The surface that this nanobody covers is a group of strands and neighbouring loops on a DUF2283 domain-containing protein from Corynebacterium aquilae. It offers hydrophobic side chains, several acidic ones, and backbone groups available for hydrogen bonding.

The target sequence is: MSFHVTQNTELDVAYIQLNSNPIAQSREIGQTLIVDVDKFDQAVGVELLSLSHIPLPEDIEKLAHVNKNDVAQLKMGLQTIQRSSVSSGSPTNRSRVDATTQTPTLDPC

The starting nanobody sequence is: QVQLVESGGRLVQTGGSLRLSCAASGDISNIYYVGWFRQAPGKEREFVAAIHWGIGITYYADSVAGRFTISRDNAKNTVALQMNSLKPEDTAIYYCAAFDVRDPDPDYDYWGQGTQVTVSS

Predicted starting complex, target first:
Amino acid sequence: MSFHVTQNTELDVAYIQLNSNPIAQSREIGQTLIVDVDKFDQAVGVELLSLSHIPLPEDIEKLAHVNKNDVAQLKMGLQTIQRSSVSSGSPTNRSRVDATTQTPTLDPC
Amino acid sequence: QVQLVESGGRLVQTGGSLRLSCAASGDISNIYYVGWFRQAPGKEREFVAAIHWGIGITYYADSVAGRFTISRDNAKNTVALQMNSLKPEDTAIYYCAAFDVRDPDPDYDYWGQGTQVTVSS
Repeated sequence: MSFHVTQNTELDVAYIQLNSNPIAQSREIGQTLIVDVDKFDQAVGVELLSLSHIPLPEDIEKLAHVNKNDVAQLKMGLQTIQRSSVSSGSPTNRSRVDATTQTPTLDPC
Repeated sequence: QVQLVESGGRLVQTGGSLRLSCAASGDISNIYYVGWFRQAPGKEREFVAAIHWGIGITYYADSVAGRFTISRDNAKNTVALQMNSLKPEDTAIYYCAAFDVRDPDPDYDYWGQGTQVTVSS
């Protein structure tokens, strides 16, 4: 499994990696998201360009093709970013933010 | 492999302007950020500005926002930093870097050798 979340406090960005498929292109969605897609236009990862405004999972799903098997991971990744804070002493410091075993707070039903 | 070479650093007066350039040799992935960091004597290296190589979104440290402008030329594999309204506290060695925010290991980042900028009072 290649799911993970990273944050970079210098850029005020975060990345949710959904799967390990090769990235064929990156698509900017509005001013707040980049979605990396494979050659079938399926999401591989989501880059959040501002930690001040975390999108809803359904907003991303409406604007990008997210594999059914990755939807729960997308929701968990967004929740994890909303809770985490990361400090850094390095100019390019990036931190892996582990998804927790907590039940997601988003209503699944 | 990517190699980065900075140029354009020199001595300038307070309030002056300077343009730095970073030439890349090699293929920069569209998912990389390319940007500038600086290090003053006795201080840690700090972020200055970055641009997303693929889509061109830019980021600036608060200390330089409104004074510095980063730009890219993907056809020439270059990134430039236009520095206006320079202050003595901008004195530093300026480094070009390329990095991937998806990868938590900074050992895979690329760095240039640095170019000295000195701002006299």

Residues are numbered sequentially along each chain, not by an antibody scheme. All structures and changes in binding described here are computed predictions, and none has been measured.

At the start, the binder's Tyr33, in its first binding loop (CDR1), lies against target Leu11 and Glu47. In CDR2, His52, Ile55, Ile57 and Tyr59 together cover target Leu11, Val13, Glu28, Ile34 and Leu49, while CDR3 makes backbone hydrogen bonds to target His4, Thr6 and Arg94. Each design makes a few swaps in the running best, initially this nanobody, and is compared with it. Residues belong to the binder unless marked as the target's.

The first design swaps Ile55 to Val in CDR2 and Asp107 to Glu in CDR3, and is expected to enhance affinity. The smaller valine keeps the contacts with target Glu28 and Ile34, and neither acid at 107 has a steady partner. Elsewhere, a few packing contacts go, but Tyr32 gains a hydrogen bond to target Glu47 and Arg102 a salt bridge to target Asp36, so the benefit may be indirect. Both swaps enter the running best.

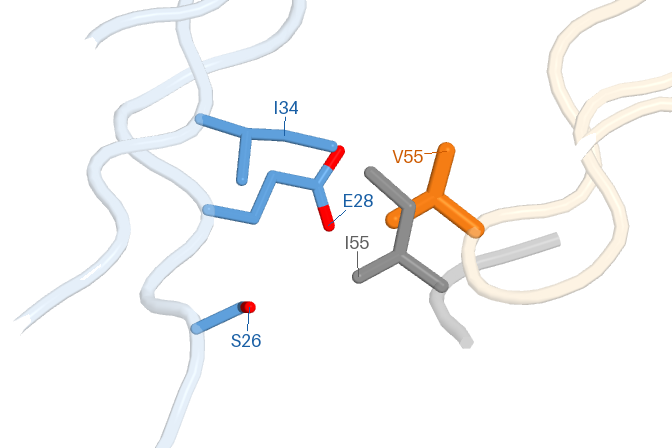
Ile55 to Val near target Ser26, Glu28 and Ile34, with the old side chain gray, the new one orange and target residues blue. These views use one predicted model apiece and draw its polar contacts as dashes; the text counts only contacts that most of the models share.

Next come Val101 to Ile, Asp105 to Asn and Pro106 to Gly, all in CDR3, which are expected to leave affinity about the same. Valine touches target Val13, whereas isoleucine also reaches target Gln7, Ala14, Tyr15 and Glu47. Lost hydrogen bonds may offset this extra packing: from position 101 to target Thr6, from 105 to target Arg94, and from Tyr32 to target Glu47. The swaps are not kept.

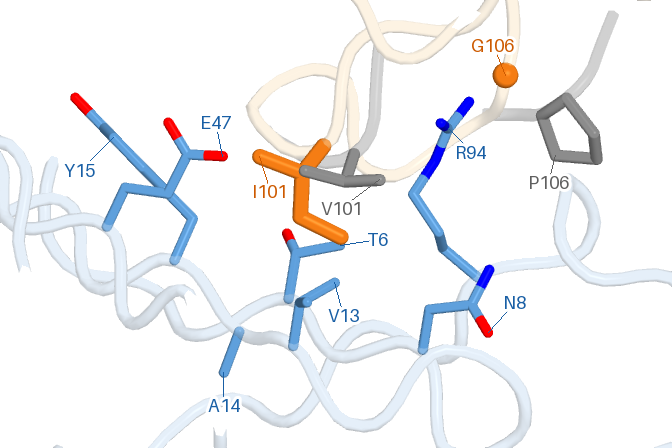
Val101 to Ile and Pro106 to Gly, with target Val13, Tyr15, Glu47 and Arg94.

Swapping Val55 to Met, Phe99 to Leu and Asp105 to Thr is expected to reduce affinity. Methionine finds the same partners as valine. In CDR3, Phe99 rests on target Leu11 and Thr92, but the smaller leucine only grazes the target, and Thr105 loses the backbone hydrogen bond to target Arg94. The binder shifts, plausibly because CDR3 has less support, and the running best stands.

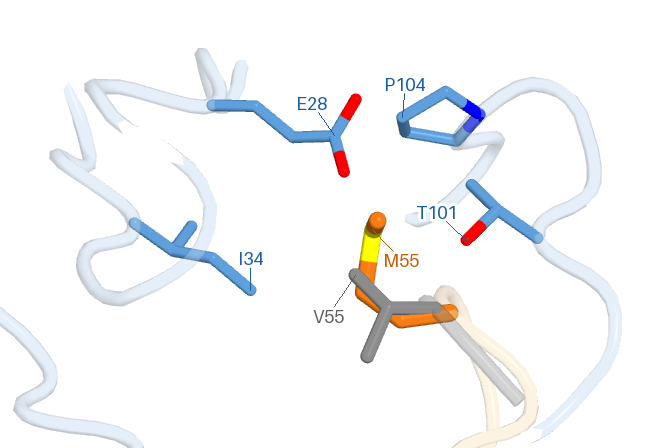
Val55 to Met near target Glu28 and Ile34, with the old binder overlaid on the new pose.

With Arg102 to Tyr and Asp103 to Tyr, the design is expected to reduce affinity sharply. Arg102 normally bonds through the backbone to target His4, lies against target Tyr15 and pairs with target Asp36, while Asp103 has a backbone bond to target Arg94. Two neutral rings may disrupt this arrangement, but the variant cannot be placed reliably, so its contacts are unknown.

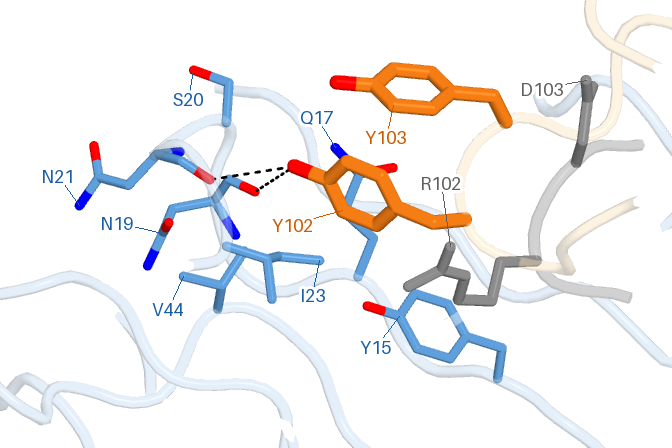
Arg102 to Tyr and Asp103 to Tyr, with target Tyr15, Gln17 and Ile23.

Tyr33 to Met together with Arg102 to Met is also expected to reduce affinity greatly. Methionine can replace neither the tyrosine's hydrogen bond to target Glu47 nor the arginine's salt bridge to target Asp36. Leaving both acids without those partners is a reasonable explanation, though no dependable model of the complex emerges to support it.

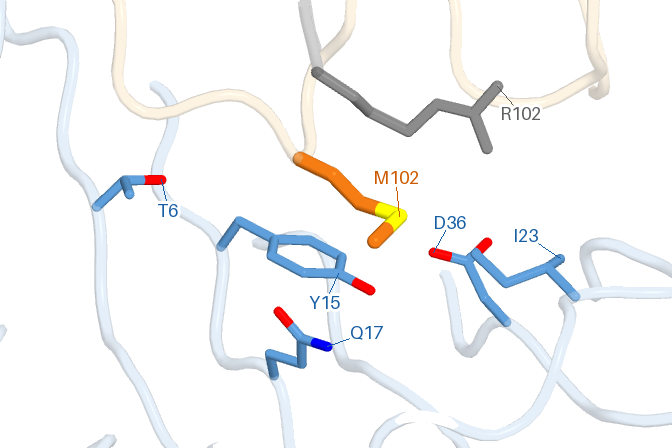
Arg102 to Met, with target Tyr15, Ile23 and Asp36.

The following design combines His52 to Trp with Pro104 to Gln, and a large reduction in affinity is expected. In the running best, His52 hydrogen-bonds to target Glu47 and Pro104 sits against target Thr6 and Arg96. Tryptophan may be too bulky and glutamine may loosen CDR3, but the variant's position is too uncertain to tell.

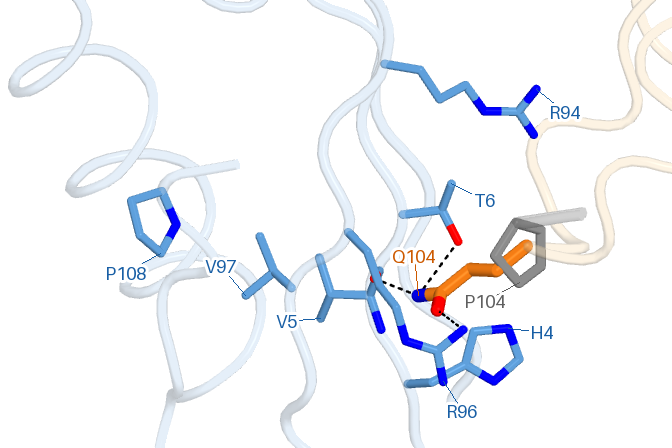
Pro104 to Gln, with target His4, Thr6 and Arg96.

Pairing Val55 to Lys with Arg102 to Gln is expected to reduce affinity severely. Lysine puts a charge where valine touches both the acidic Glu28 and the hydrophobic Ile34 of the target, and glutamine removes the charge that meets target Asp36. Again no trustworthy pose is found. Arg102 is a recurring suspect, although it has always changed alongside another residue.

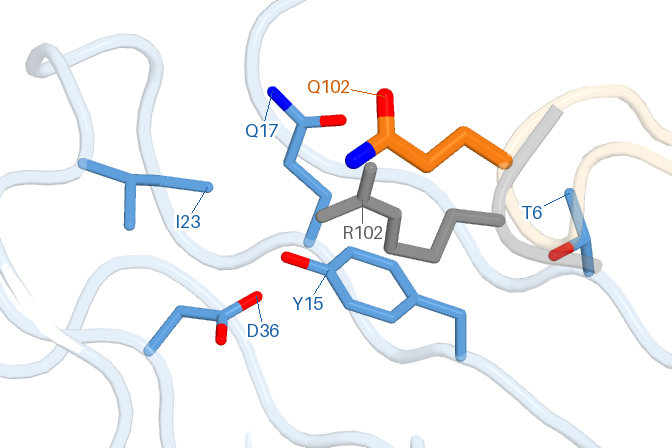
Arg102 to Gln, with target Tyr15, Ile23 and Asp36.

Pro104 to Trp and Pro106 to Trp, taken together, are expected to reduce affinity by a wide margin. Pro104 contacts target Thr6 and Arg96, while Pro106 only brushes target Ser90 and Arg94. Exchanging two compact, backbone-restricting residues for the largest side chain could reshape CDR3, though the prediction settles on no clear arrangement.

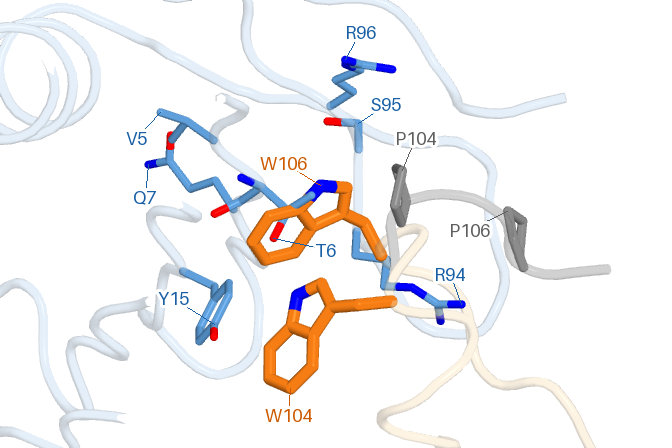
Pro104 to Trp and Pro106 to Trp, overlaid on the earlier pose, with target Thr6, Arg94 and Arg96.

A design carrying Val101 to Asn and Asp103 to Gln is expected to reduce affinity strongly. Both positions keep their backbone bonds, and Asn101 even adds a hydrogen bond to target Glu47, but it gives up valine's contact with target Val13. Arg102 also loses its salt bridge, and Tyr59 its bond to the backbone of target Leu49. A polar group must shed water to enter an interface, and the new bond may not repay that cost.

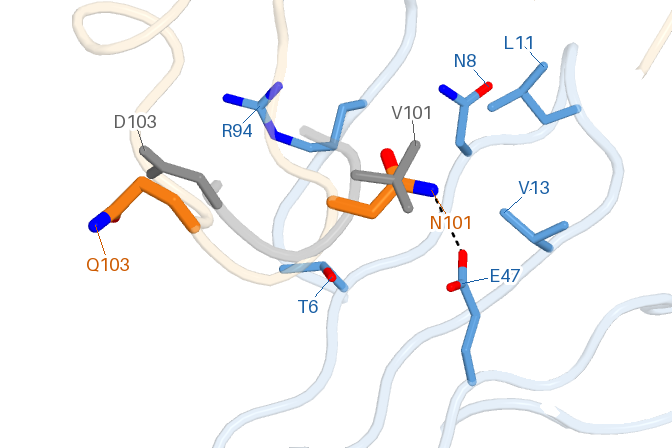
Val101 to Asn and Asp103 to Gln, with target Thr6, Val13, Glu47 and Arg94.

Changing Ile57 to Val and Pro106 to Tyr is expected to reduce affinity. Position 57 stays on target Leu49 and trades target Gln31 for Glu28, while the tyrosine, like the proline, hardly reaches the target. The binder shifts and loses hydrogen bonds from Tyr59 to target Leu49 and from Asp100 to target Arg94, which may account for the decline.

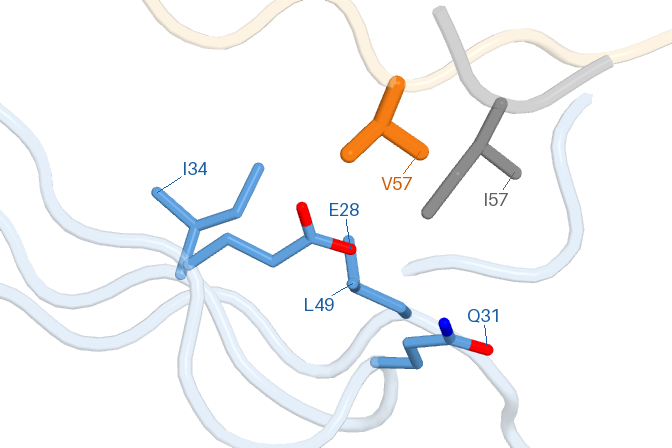
Ile57 to Val, with target Glu28, Gln31, Ile34 and Leu49.

For Tyr33 to Arg with Pro106 to Arg, the expected result is much reduced affinity. Arginine might seem a natural partner for target Glu47, but Tyr33 already bonds to that acid while also covering target Leu11. Pro106 has little contact to lose. Without a reliable pose, neither swap can be singled out, and the first design remains the running best.

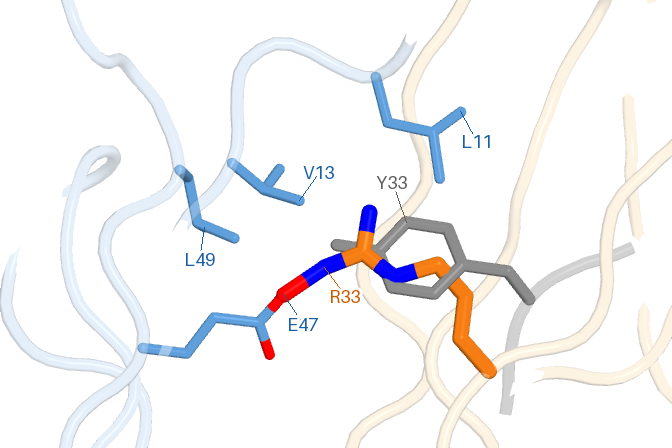
Tyr33 to Arg, with target Leu11, Val13, Glu47 and Leu49.

The next combination, Tyr32 to Arg, Val101 to Ile and Pro106 to Gly, is expected to enhance affinity. Where Tyr32 in CDR1 hydrogen-bonds to target Glu47, arginine forms salt bridges with target Asp36 and Glu47 and a hydrogen bond to target Ser26, although Arg102 gives up its own salt bridge. Ile101 trades a backbone bond for broad packing that includes target Val13, Ala14 and Tyr15, and Gly106 makes little contact.

The same swaps at 101 and 106 brought no gain when accompanied by Asp105 to Asn. That points toward Arg32, whose positive charge suits the two acids, without isolating it. All three swaps are carried into the running best.

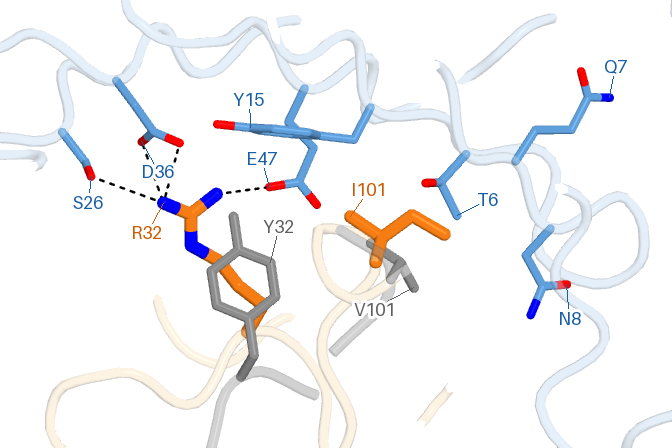
Val101 to Ile and Tyr32 to Arg, with target Tyr15, Ser26, Asp36 and Glu47.

On this background, Asp105 to Asn and Tyr108 to Phe are expected to enhance affinity. Position 105 loses the salt bridge it has by now formed with target Arg96, and position 108 goes from no steady contact to skimming target Asn8 and Leu11, so the direct contacts explain little. The gain may come from CDR3 settling against target Asn8, which now touches Phe99 and shares a backbone hydrogen bond with Gly106. This design becomes the running best.

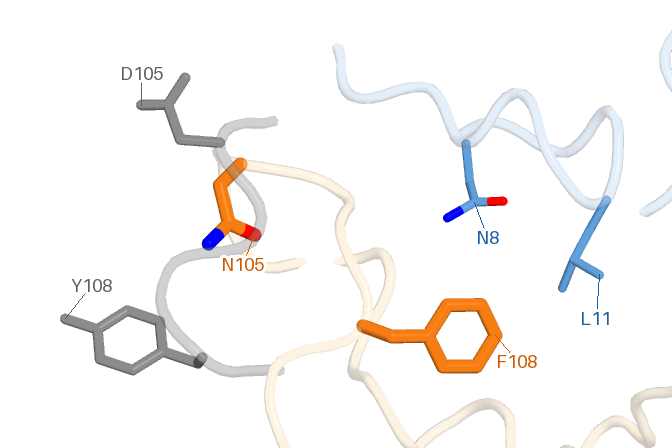
Asp105 to Asn and Tyr108 to Phe near target Asn8 and Leu11, with the old binder overlaid on the new pose.

Swapping Val55 to Leu, Pro104 to Tyr and Glu107 to Ser is expected to reduce affinity substantially. Leucine keeps valine's partners, and position 107 stays marginal. Tyrosine fails to reproduce the proline's packing against target His4, and His52 loses target Ile34. These modest changes do not fully explain so large a drop; proline's restraint on the loop may matter too.

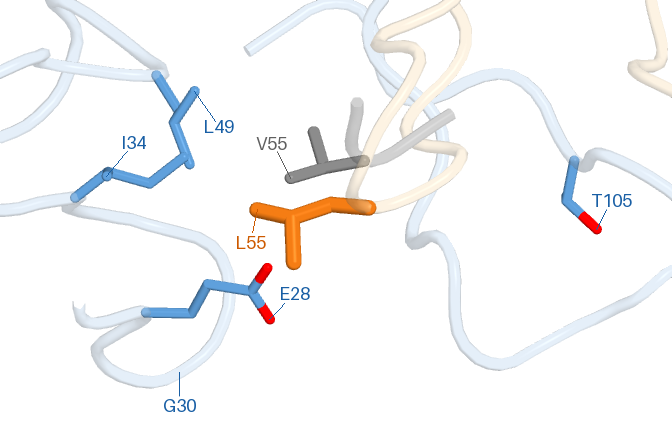
Val55 to Leu, with target Glu28, Ile34 and Leu49.

Arg32 to His, Tyr59 to Gln and Asp103 to Tyr make a design that is expected to reduce affinity greatly. The shorter, mostly neutral histidine loses both salt bridges. Gln59 touches target Leu11 and bonds to its backbone, but abandons target Val13 and Leu49, while Tyr103 loses the backbone bond that Asp103 now makes to target Thr6. With all three loops disturbed and the binder displaced, the cause may well be shared.

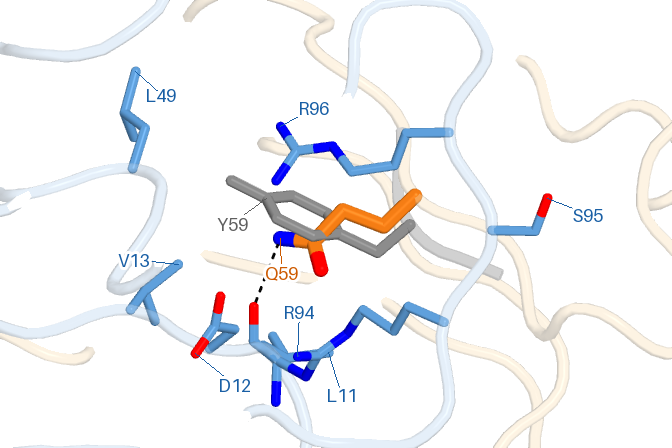
Tyr59 to Gln, with target Leu11, Val13 and Leu49.

When Tyr59 to Val is combined with Pro104 to Asp, a steep reduction in affinity is expected. Valine still meets target Leu11, but appears too short to reach target Val13 and has no hydroxyl for the backbone of target Leu49. Aspartate makes only glancing contact where proline rests on target His4.

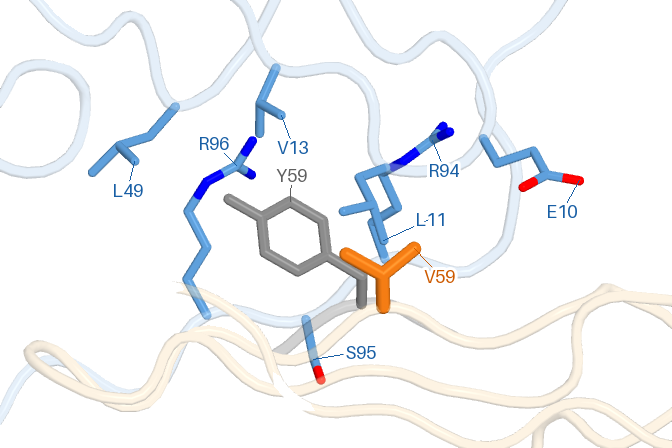
Tyr59 to Val, with target Leu11, Val13 and Leu49.

Ala50 to Gly and Tyr59 to Phe, both in CDR2, are expected to reduce affinity sharply. Only a methyl and a hydroxyl are removed. Glycine loses alanine's contact with target Leu11; phenylalanine still covers target Leu11 and Val13 but cannot bond to the backbone of target Leu49, and the binder shifts. Every replacement of Tyr59 loses that bond, which suggests the hydroxyl matters, although none is tested alone.

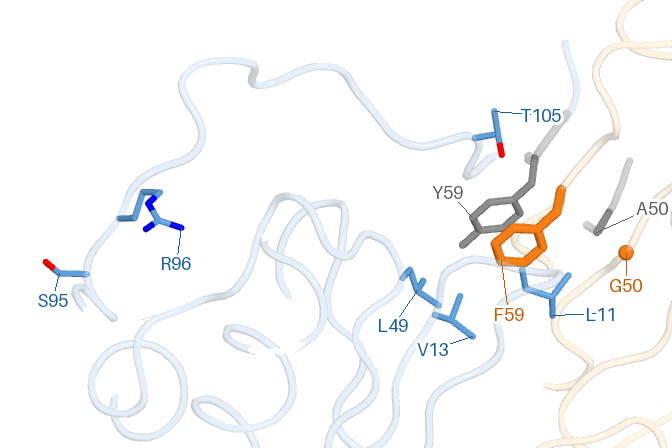
Tyr59 to Phe and Ala50 to Gly, with target Leu11, Val13 and Leu49.

Another design makes Arg32 to Gln, Ile57 to Phe and Arg102 to Trp, and is expected to reduce affinity heavily. Glutamine loses the salt bridges to target Asp36 and Glu47. In a shifted pose, Phe57 keeps target Leu49, and Trp102 keeps target Tyr15 and bonds to target Asp36, but drops the backbone bond to target His4. The added rings apparently cannot compensate for the lost polar interactions.

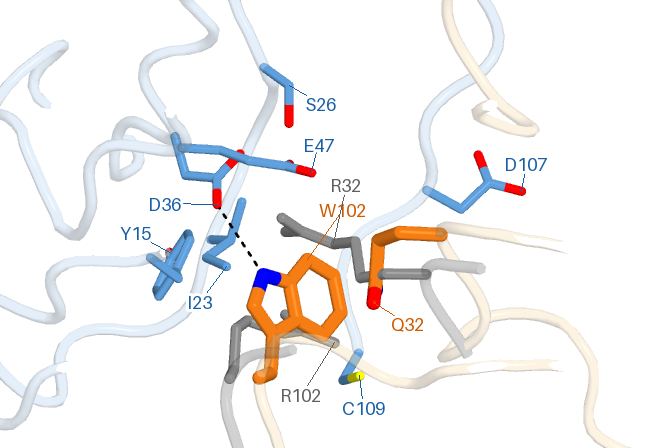
Arg102 to Trp and Arg32 to Gln, with target Tyr15, Ile23, Asp36 and Glu47.

With His52 to Lys and Gly106 to Tyr, affinity is expected to be much reduced. Lysine turns histidine's hydrogen bond with target Glu47 into a salt bridge, but loses contact with target Ile34. Tyr106 loses the backbone bond to target Asn8, perhaps because that bond needs a conformation easier for glycine, and the binder moves. Adding a salt bridge does not guarantee a net gain.

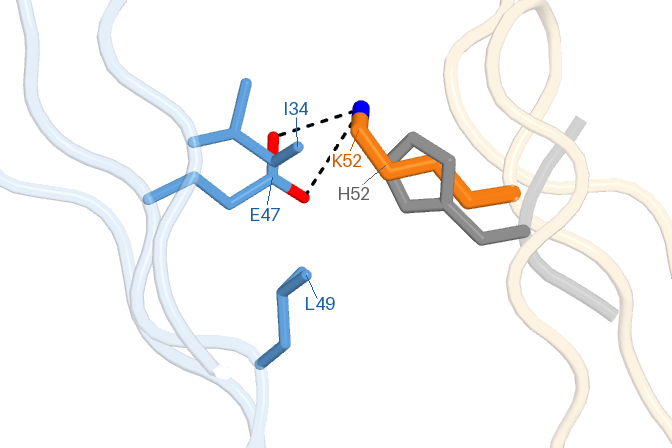
His52 to Lys, with target Ile34, Glu47 and Leu49.

The best design overall is thus the one that adds Asp105 to Asn and Tyr108 to Phe to the earlier Ile55 to Val, Asp107 to Glu, Tyr32 to Arg, Val101 to Ile and Pro106 to Gly. Together these swaps are expected to enhance affinity greatly over the start, and the interface is predicted with confidence.

Its sequence is: QVQLVESGGRLVQTGGSLRLSCAASGDISNIRYVGWFRQAPGKEREFVAAIHWGVGITYYADSVAGRFTISRDNAKNTVALQMNSLKPEDTAIYYCAAFDIRDPNGEFDYWGQGTQVTVSS

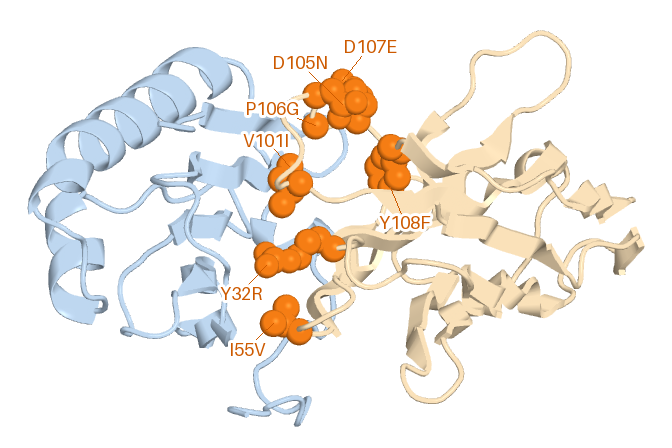
The final complex, with the target pale blue, the binder pale orange and side chains that differ from the start as orange spheres.

The predictions favor a binder that serves this target's acids and hydrophobic side chains together, though each position's role is inferred from swaps made in groups. At 32 they favor a long, positive arginine spanning target Asp36 and Glu47. Tyr33 and His52 each combine a hydrogen bond to target Glu47 with hydrophobic contact. Around target Leu11 and Val13, the preferred set includes Ala50, Phe99 and Tyr59, with both ring and hydroxyl, supported by framework Phe47. Branched hydrophobic side chains suit the other packing positions: valine at 55, and isoleucine at 57 and 101.

In CDR3, the predictions favor keeping Arg102, Asp103 and Gly106, which make backbone hydrogen bonds to target His4, Thr6 and Asn8, with a compact proline at 104. They disfavor designs that put large aromatics at 102, 103, 104 or 106, a polar asparagine at 101 or a shorter neutral residue in place of Arg32, and those that replace Tyr33, His52 or Tyr59, even when the newcomer offers an attractive charge or hydrogen bond.